User: How does a small protein grip a site that combines several positively charged arginines with serines, threonines and a tyrosine? The target is a putative transcriptional regulator from Actinomycetes, and the design is a 92-residue minibinder.

Target: MTIIDRMSRRGYAAGMSGVIDETHPGADELRLSAVLAALSDPARLAAVRALAAVDEVACTELQQRAGLTIGRSTFSYHQRVLREAGVLQARVRGARRMLSLRRDDLDANFPGLLDAVLDTAAEKL

Starting binder: MITVAEFAARYPRRPDREQLERVARDAVEARMGPRAVYDLALELSGSDGDPDTAEFQEVADFLYDYAIRKDPDFRRRLLAGEPDDGEIPRPQ

Advisor: Such a surface invites complementary charges, hydrogen bonds and some nonpolar packing. Every structure and binding effect described here is predicted by computer, not measured. Each round compares one mutation with the reference, the best design so far.

User: What does tryptophan in place of Tyr38, in the binder's helix 3, do?

Advisor: It scores far below the reference. The tyrosine rests against target Arg72, Ser73 and Ser76, whereas the variant cannot be placed reliably. The larger ring probably does not fit.

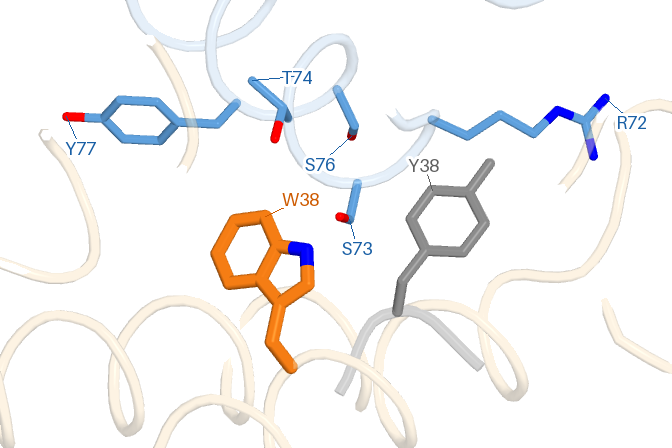
Tryptophan (orange) in place of Tyr38 (gray), overlaid on the reference pose, with target Arg72, Ser73 and Ser76 in blue. Here and below, any dashes link polar atoms that lie close in one sampled model; a bond that most other predictions lack is treated as absent in the text.

User: And alanine in place of Gly81, in a binder loop?

Advisor: This scores far below the reference. Glycine grazes target Thr74; alanine has no lasting contact, and the binder shifts. The loop may need glycine's small size or backbone freedom.

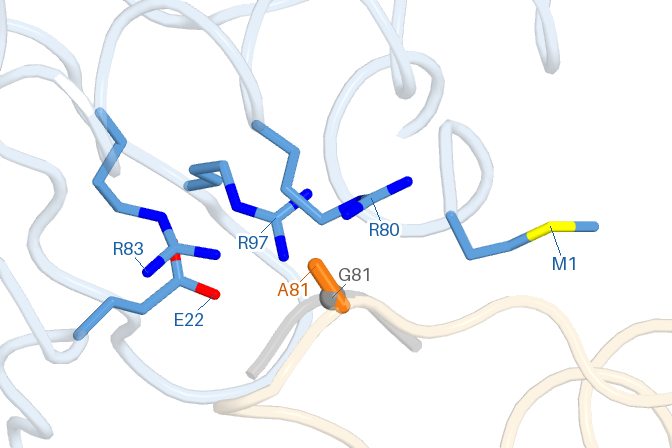
Alanine in place of Gly81, with the old binder overlaid on the new pose and target Arg80, Arg83 and Arg97 drawn.

User: What about tyrosine in place of the binder's loop residue Asp84?

Advisor: It scores about level with the reference. A hydrogen bond to target Ser73 disappears without replacement, suggesting that it contributes little.

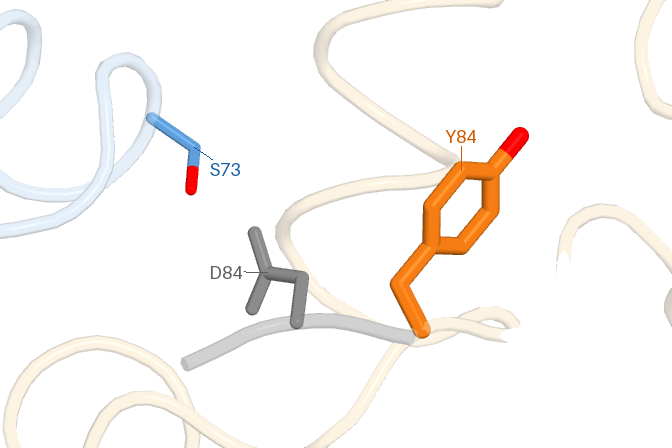
Tyrosine in place of Asp84, with target Ser73.

User: How does serine in place of Asp52, in another binder loop, fare?

Advisor: The variant scores far below the reference. Aspartate nestles against target Ala58, Thr60 and Arg96, hydrogen-bonds to Thr60 and the backbone of Cys59 and Thr60, and forms a salt bridge with Arg96. Its own backbone pairs with that of target Arg97. With serine, no dependable arrangement emerges, presumably because a short, neutral side chain cannot sustain this network.

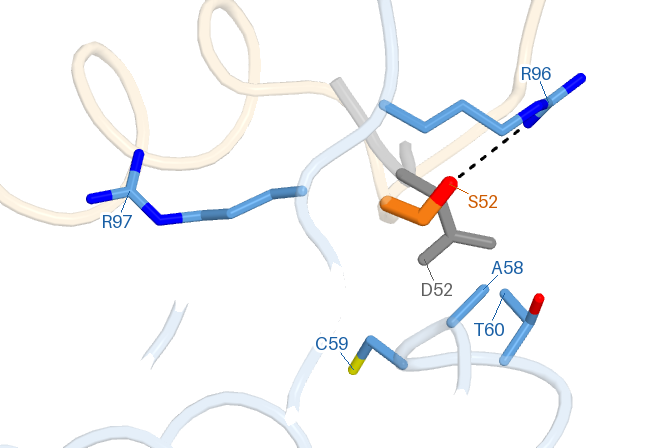
Serine in place of Asp52, with target Cys59, Thr60, Arg96 and Arg97.

User: What follows from arginine in place of Ile68, in binder helix 4?

Advisor: It scores far below the reference. Packing against target Tyr77 gives way to a salt bridge with target Glu84, but the new positive charge lies near target Arg80. The binder moves, losing hydrogen bonds to target Gln79 and Arg80. Repulsion and lost packing plausibly outweigh the bridge.

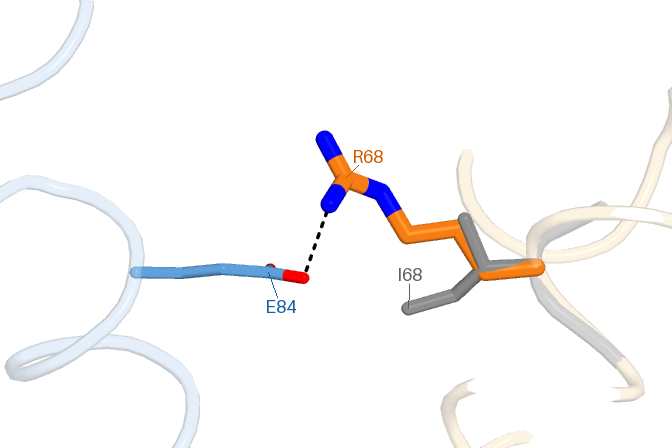
Arginine in place of Ile68 near target Glu84, with the old binder overlaid on the new pose.

User: And phenylalanine in place of Gln57, in the same helix?

Advisor: That mutation scores below the reference. Glutamine hydrogen-bonds to target Gln79 and Arg97, while the ring only lies against target Cys59 and Arg97. A bulky aromatic may suit this polar spot poorly.

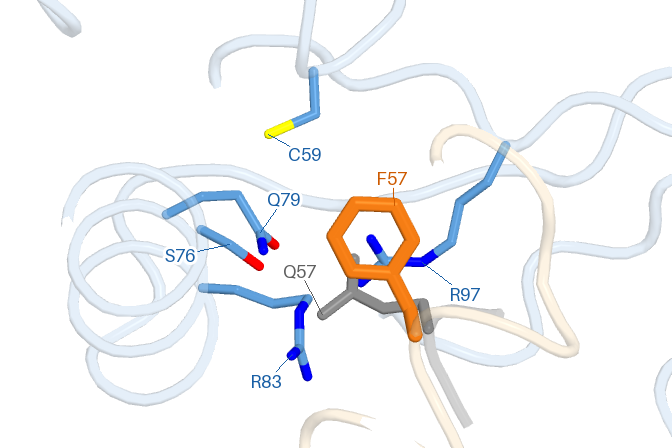
Phenylalanine in place of Gln57, with target Cys59, Gln79 and Arg97.

User: What about valine in place of Arg35, in binder helix 3?

Advisor: The two designs score about the same. Arginine only brushes target Ser73, and valine brushes target Arg72 and Ser73, so little changes at the interface.

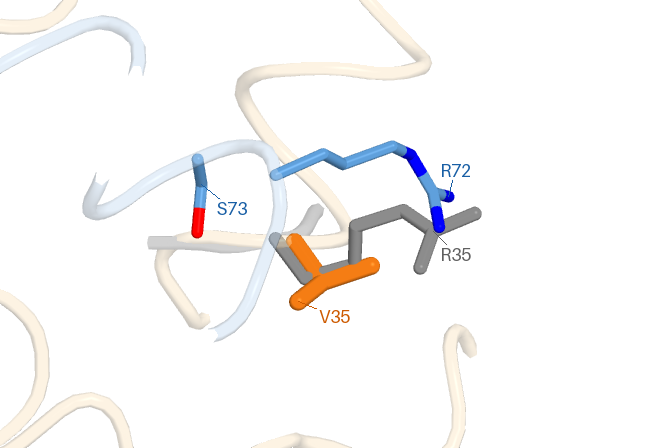
Valine in place of Arg35, with target Arg72 and Ser73.

User: And proline in place of Arg90, in the binder's tail?

Advisor: It scores on a par with the reference. Neither residue keeps contact with the target.

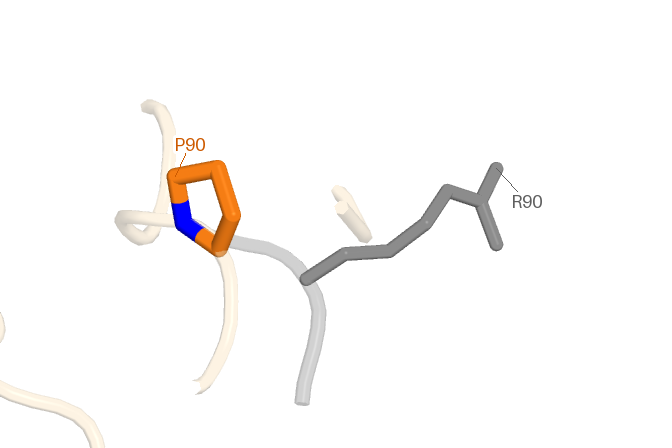
Proline in place of Arg90, with no target residue near enough to draw.

User: What does tryptophan in place of Leu78, in binder helix 5, bring?

Advisor: This round scores about even with the reference. Tryptophan retains leucine's contact with target Tyr77, reaches target Arg80 and hydrogen-bonds to the backbone of target Ser73. The binder shifts, gaining contacts through its Ala54 but losing some through its Gln57, Asp61 and Tyr64. These changes may cancel.

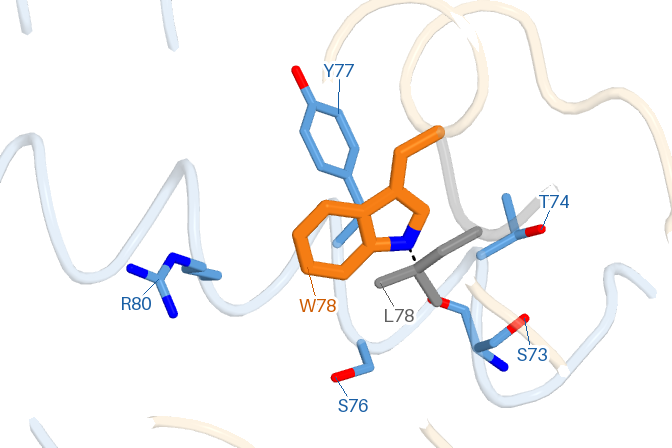
Tryptophan in place of Leu78, with target Ser73, Tyr77 and Arg80.

User: How about threonine in place of the binder's Gln57?

Advisor: It scores roughly level with the reference. Threonine still leans on target Arg97 but lacks glutamine's hydrogen bonds. Their loss alone therefore seems insufficient to explain the phenylalanine result.

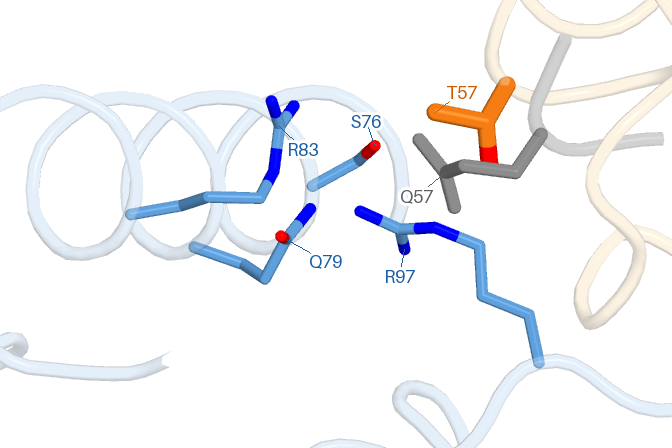
Threonine in place of Gln57, with target Gln79 and Arg97.

User: And tryptophan in place of that same Gln57?

Advisor: Tryptophan scores below the reference. It trades the hydrogen bonds for packing against target Cys59, Ser76 and Arg97, while binder Asp61 loses its backbone hydrogen bond with target Arg80. Taken together, the substitutions here point to bulk as the problem.

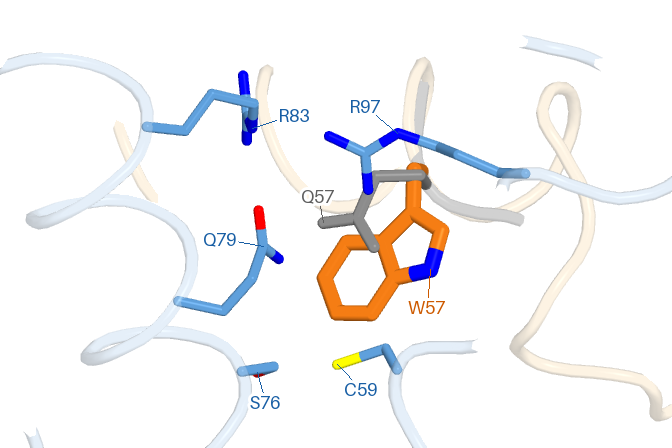
Tryptophan in place of Gln57, with target Cys59, Ser76 and Arg97.

User: What happens with alanine in place of the binder's Asp84?

Advisor: It scores much like the reference. The bond to target Ser73 again appears dispensable, as does binder Tyr64's contact with target Tyr77, which also goes.

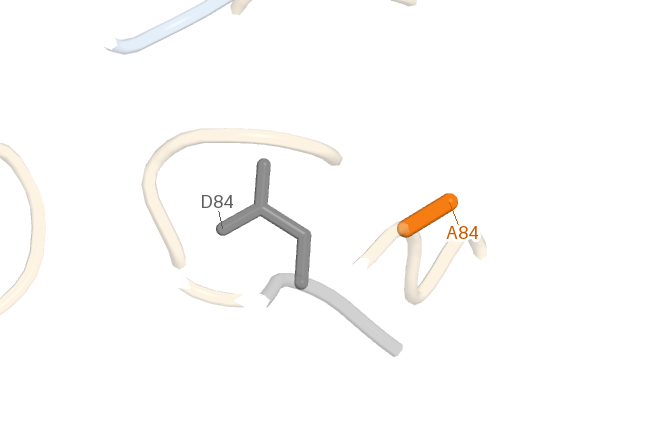
Alanine in place of Asp84, with the old binder overlaid on the new pose and no target residue nearby.

User: And glycine in place of Arg69, in binder helix 4?

Advisor: The variant scores about level with the reference. Neither residue engages the target steadily, and glycine's tendency to loosen helices carries no evident cost.

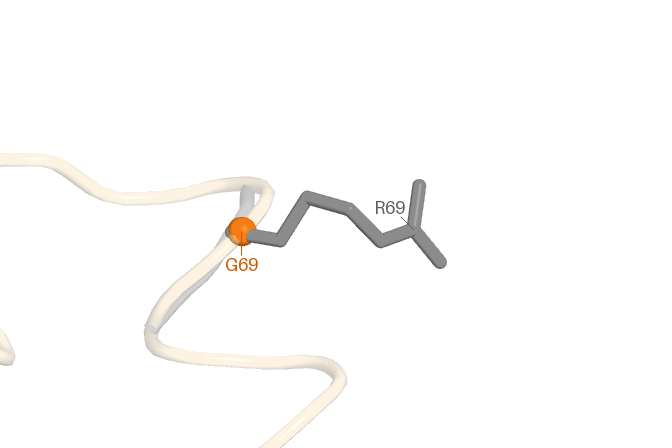
Glycine in place of Arg69, with the old binder overlaid on the new pose and no target residue in range.

User: What about phenylalanine in place of Leu20, in binder helix 2?

Advisor: Both versions score about alike. The binder repositions, exchanging leucine's contact with target Tyr12 for ring contacts with target Ile3 and Met7, apparently an even nonpolar trade.

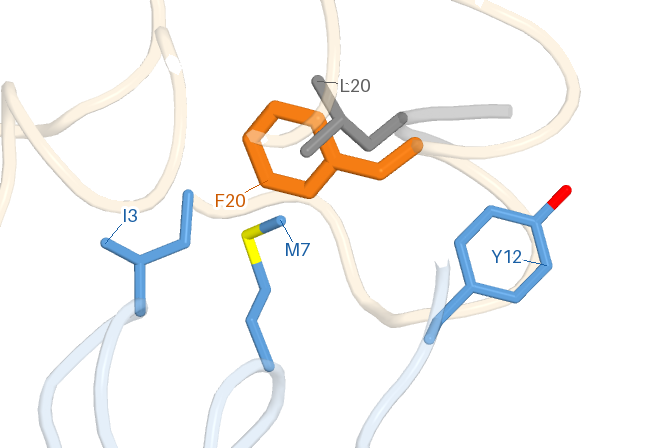
Phenylalanine in place of Leu20, with target Ile3, Met7 and Tyr12.

User: And leucine in place of Ala54, in binder helix 4?

Advisor: It scores close to the reference. Alanine skims target Val92 and Arg97; leucine settles against Val92, and binder Glu58 reaches target Met7. The contacts do not explain why this added packing brings no gain.

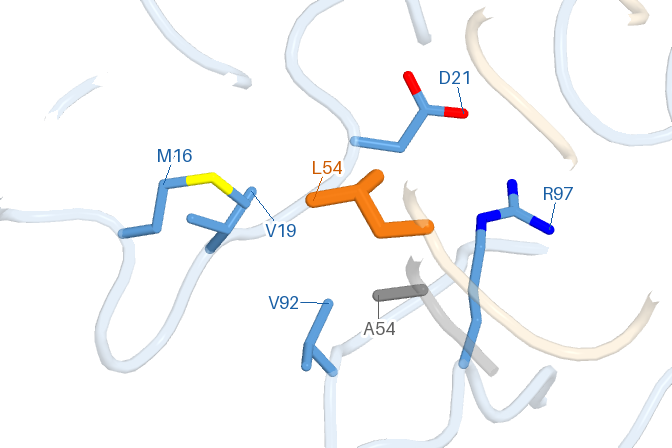
Leucine in place of Ala54, with target Val92 and Arg97.

User: How does glutamate in place of the binder's Arg35 fare?

Advisor: It scores above the reference and is carried forward. Where arginine only brushes target Ser73, glutamate lies against target Gly71, forms a salt bridge with target Arg72, and hydrogen-bonds to Ser73 and the backbone of Arg72 and Ser73. Elsewhere, binder Gln57 gains a hydrogen bond to target Ser76, while binder Tyr38 and Tyr64 lose some packing. Since valine removes the positive charge without benefit, the gain likely comes from the carboxylate's new interactions.

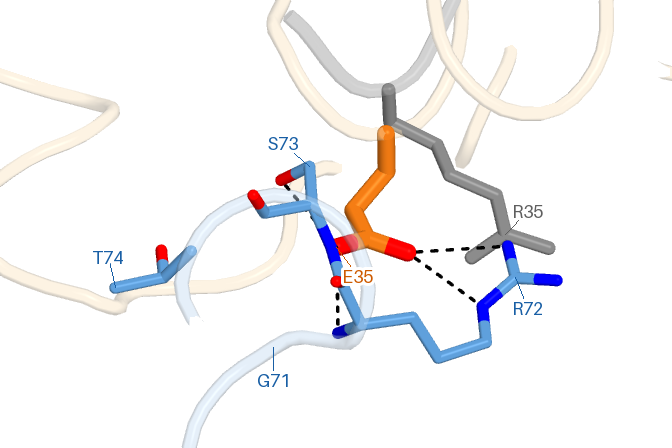
Glutamate in place of Arg35, with target Gly71, Arg72 and Ser73.

User: On that new reference, what about isoleucine in place of Tyr64, in binder helix 4?

Advisor: This scores above the reference and replaces it. Tyrosine presses on target Ser73, whereas isoleucine only grazes target Ser73 and Tyr77. Binder Pro34 gains a backbone hydrogen bond to target Ser73, and binder Leu78 now meets target Thr74. Removing the ring may let these neighbors seat more closely.

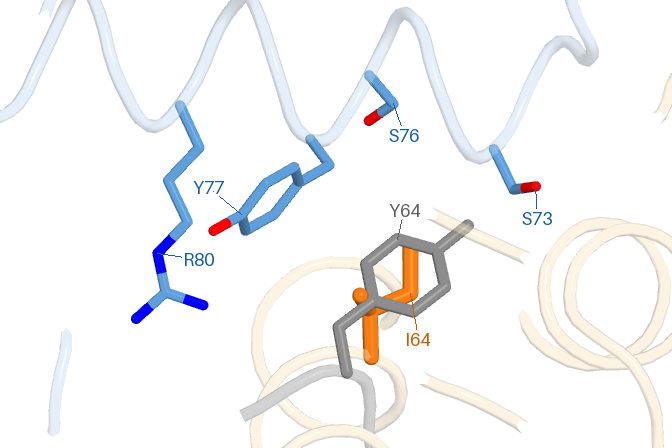
Isoleucine in place of Tyr64, with target Ser73 and Tyr77.

User: And alanine in place of Glu58, in the same helix?

Advisor: It scores about the same as the reference, which stays. Glutamate has no stable partner at this stage; alanine meets target Val19 and Ile20 as the binder shifts, bringing its Arg14 and Glu55 against target Met16. These contacts yield no predicted advantage.

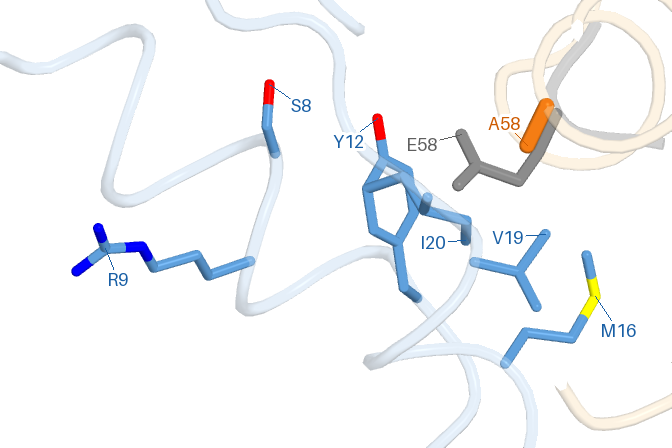
Alanine in place of Glu58, with target Met16, Val19 and Ile20.

User: Which design is best overall?

Advisor: The one with glutamate in place of Arg35 and isoleucine in place of Tyr64. It scores far above the starting binder, and its interface is predicted with confidence.

Final binder: MITVAEFAARYPRRPDREQLERVARDAVEARMGPEAVYDLALELSGSDGDPDTAEFQEVADFLIDYAIRKDPDFRRRLLAGEPDDGEIPRPQ

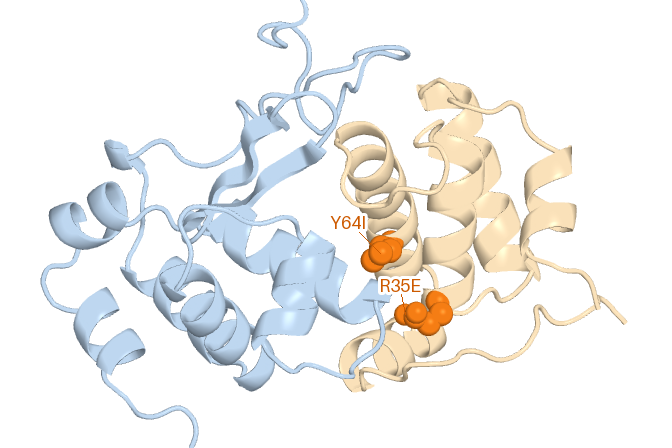
The final complex, with the target pale blue, the binder pale orange and the changed side chains, Glu35 and Ile64, as orange spheres.

User: So what does this target want from a binder?

Advisor: The predictions favor carboxylates facing the target's arginines, especially where they also reach its backbone: binder Asp52 at target Cys59, Thr60 and Arg96, and binder Glu35 at target Arg72 and Ser73. Binder Asp39, Asp50, Asp61 and Asp65 add modelled salt bridges, though no round tests them.

Around target Ser73 and Tyr77, they favor a snug fit from the binder: tyrosine at 38, isoleucine over tyrosine at 64, nonpolar side chains at 68 and 78, and glycine at 81. Binder position 57 accepts a modest polar residue, glutamine or threonine.

They disfavor tryptophan at binder position 38, serine at 52, aromatics at 57, arginine at 68 and alanine at 81. Larger side chains at 20, 54 or 78 add contacts without improving predicted binding.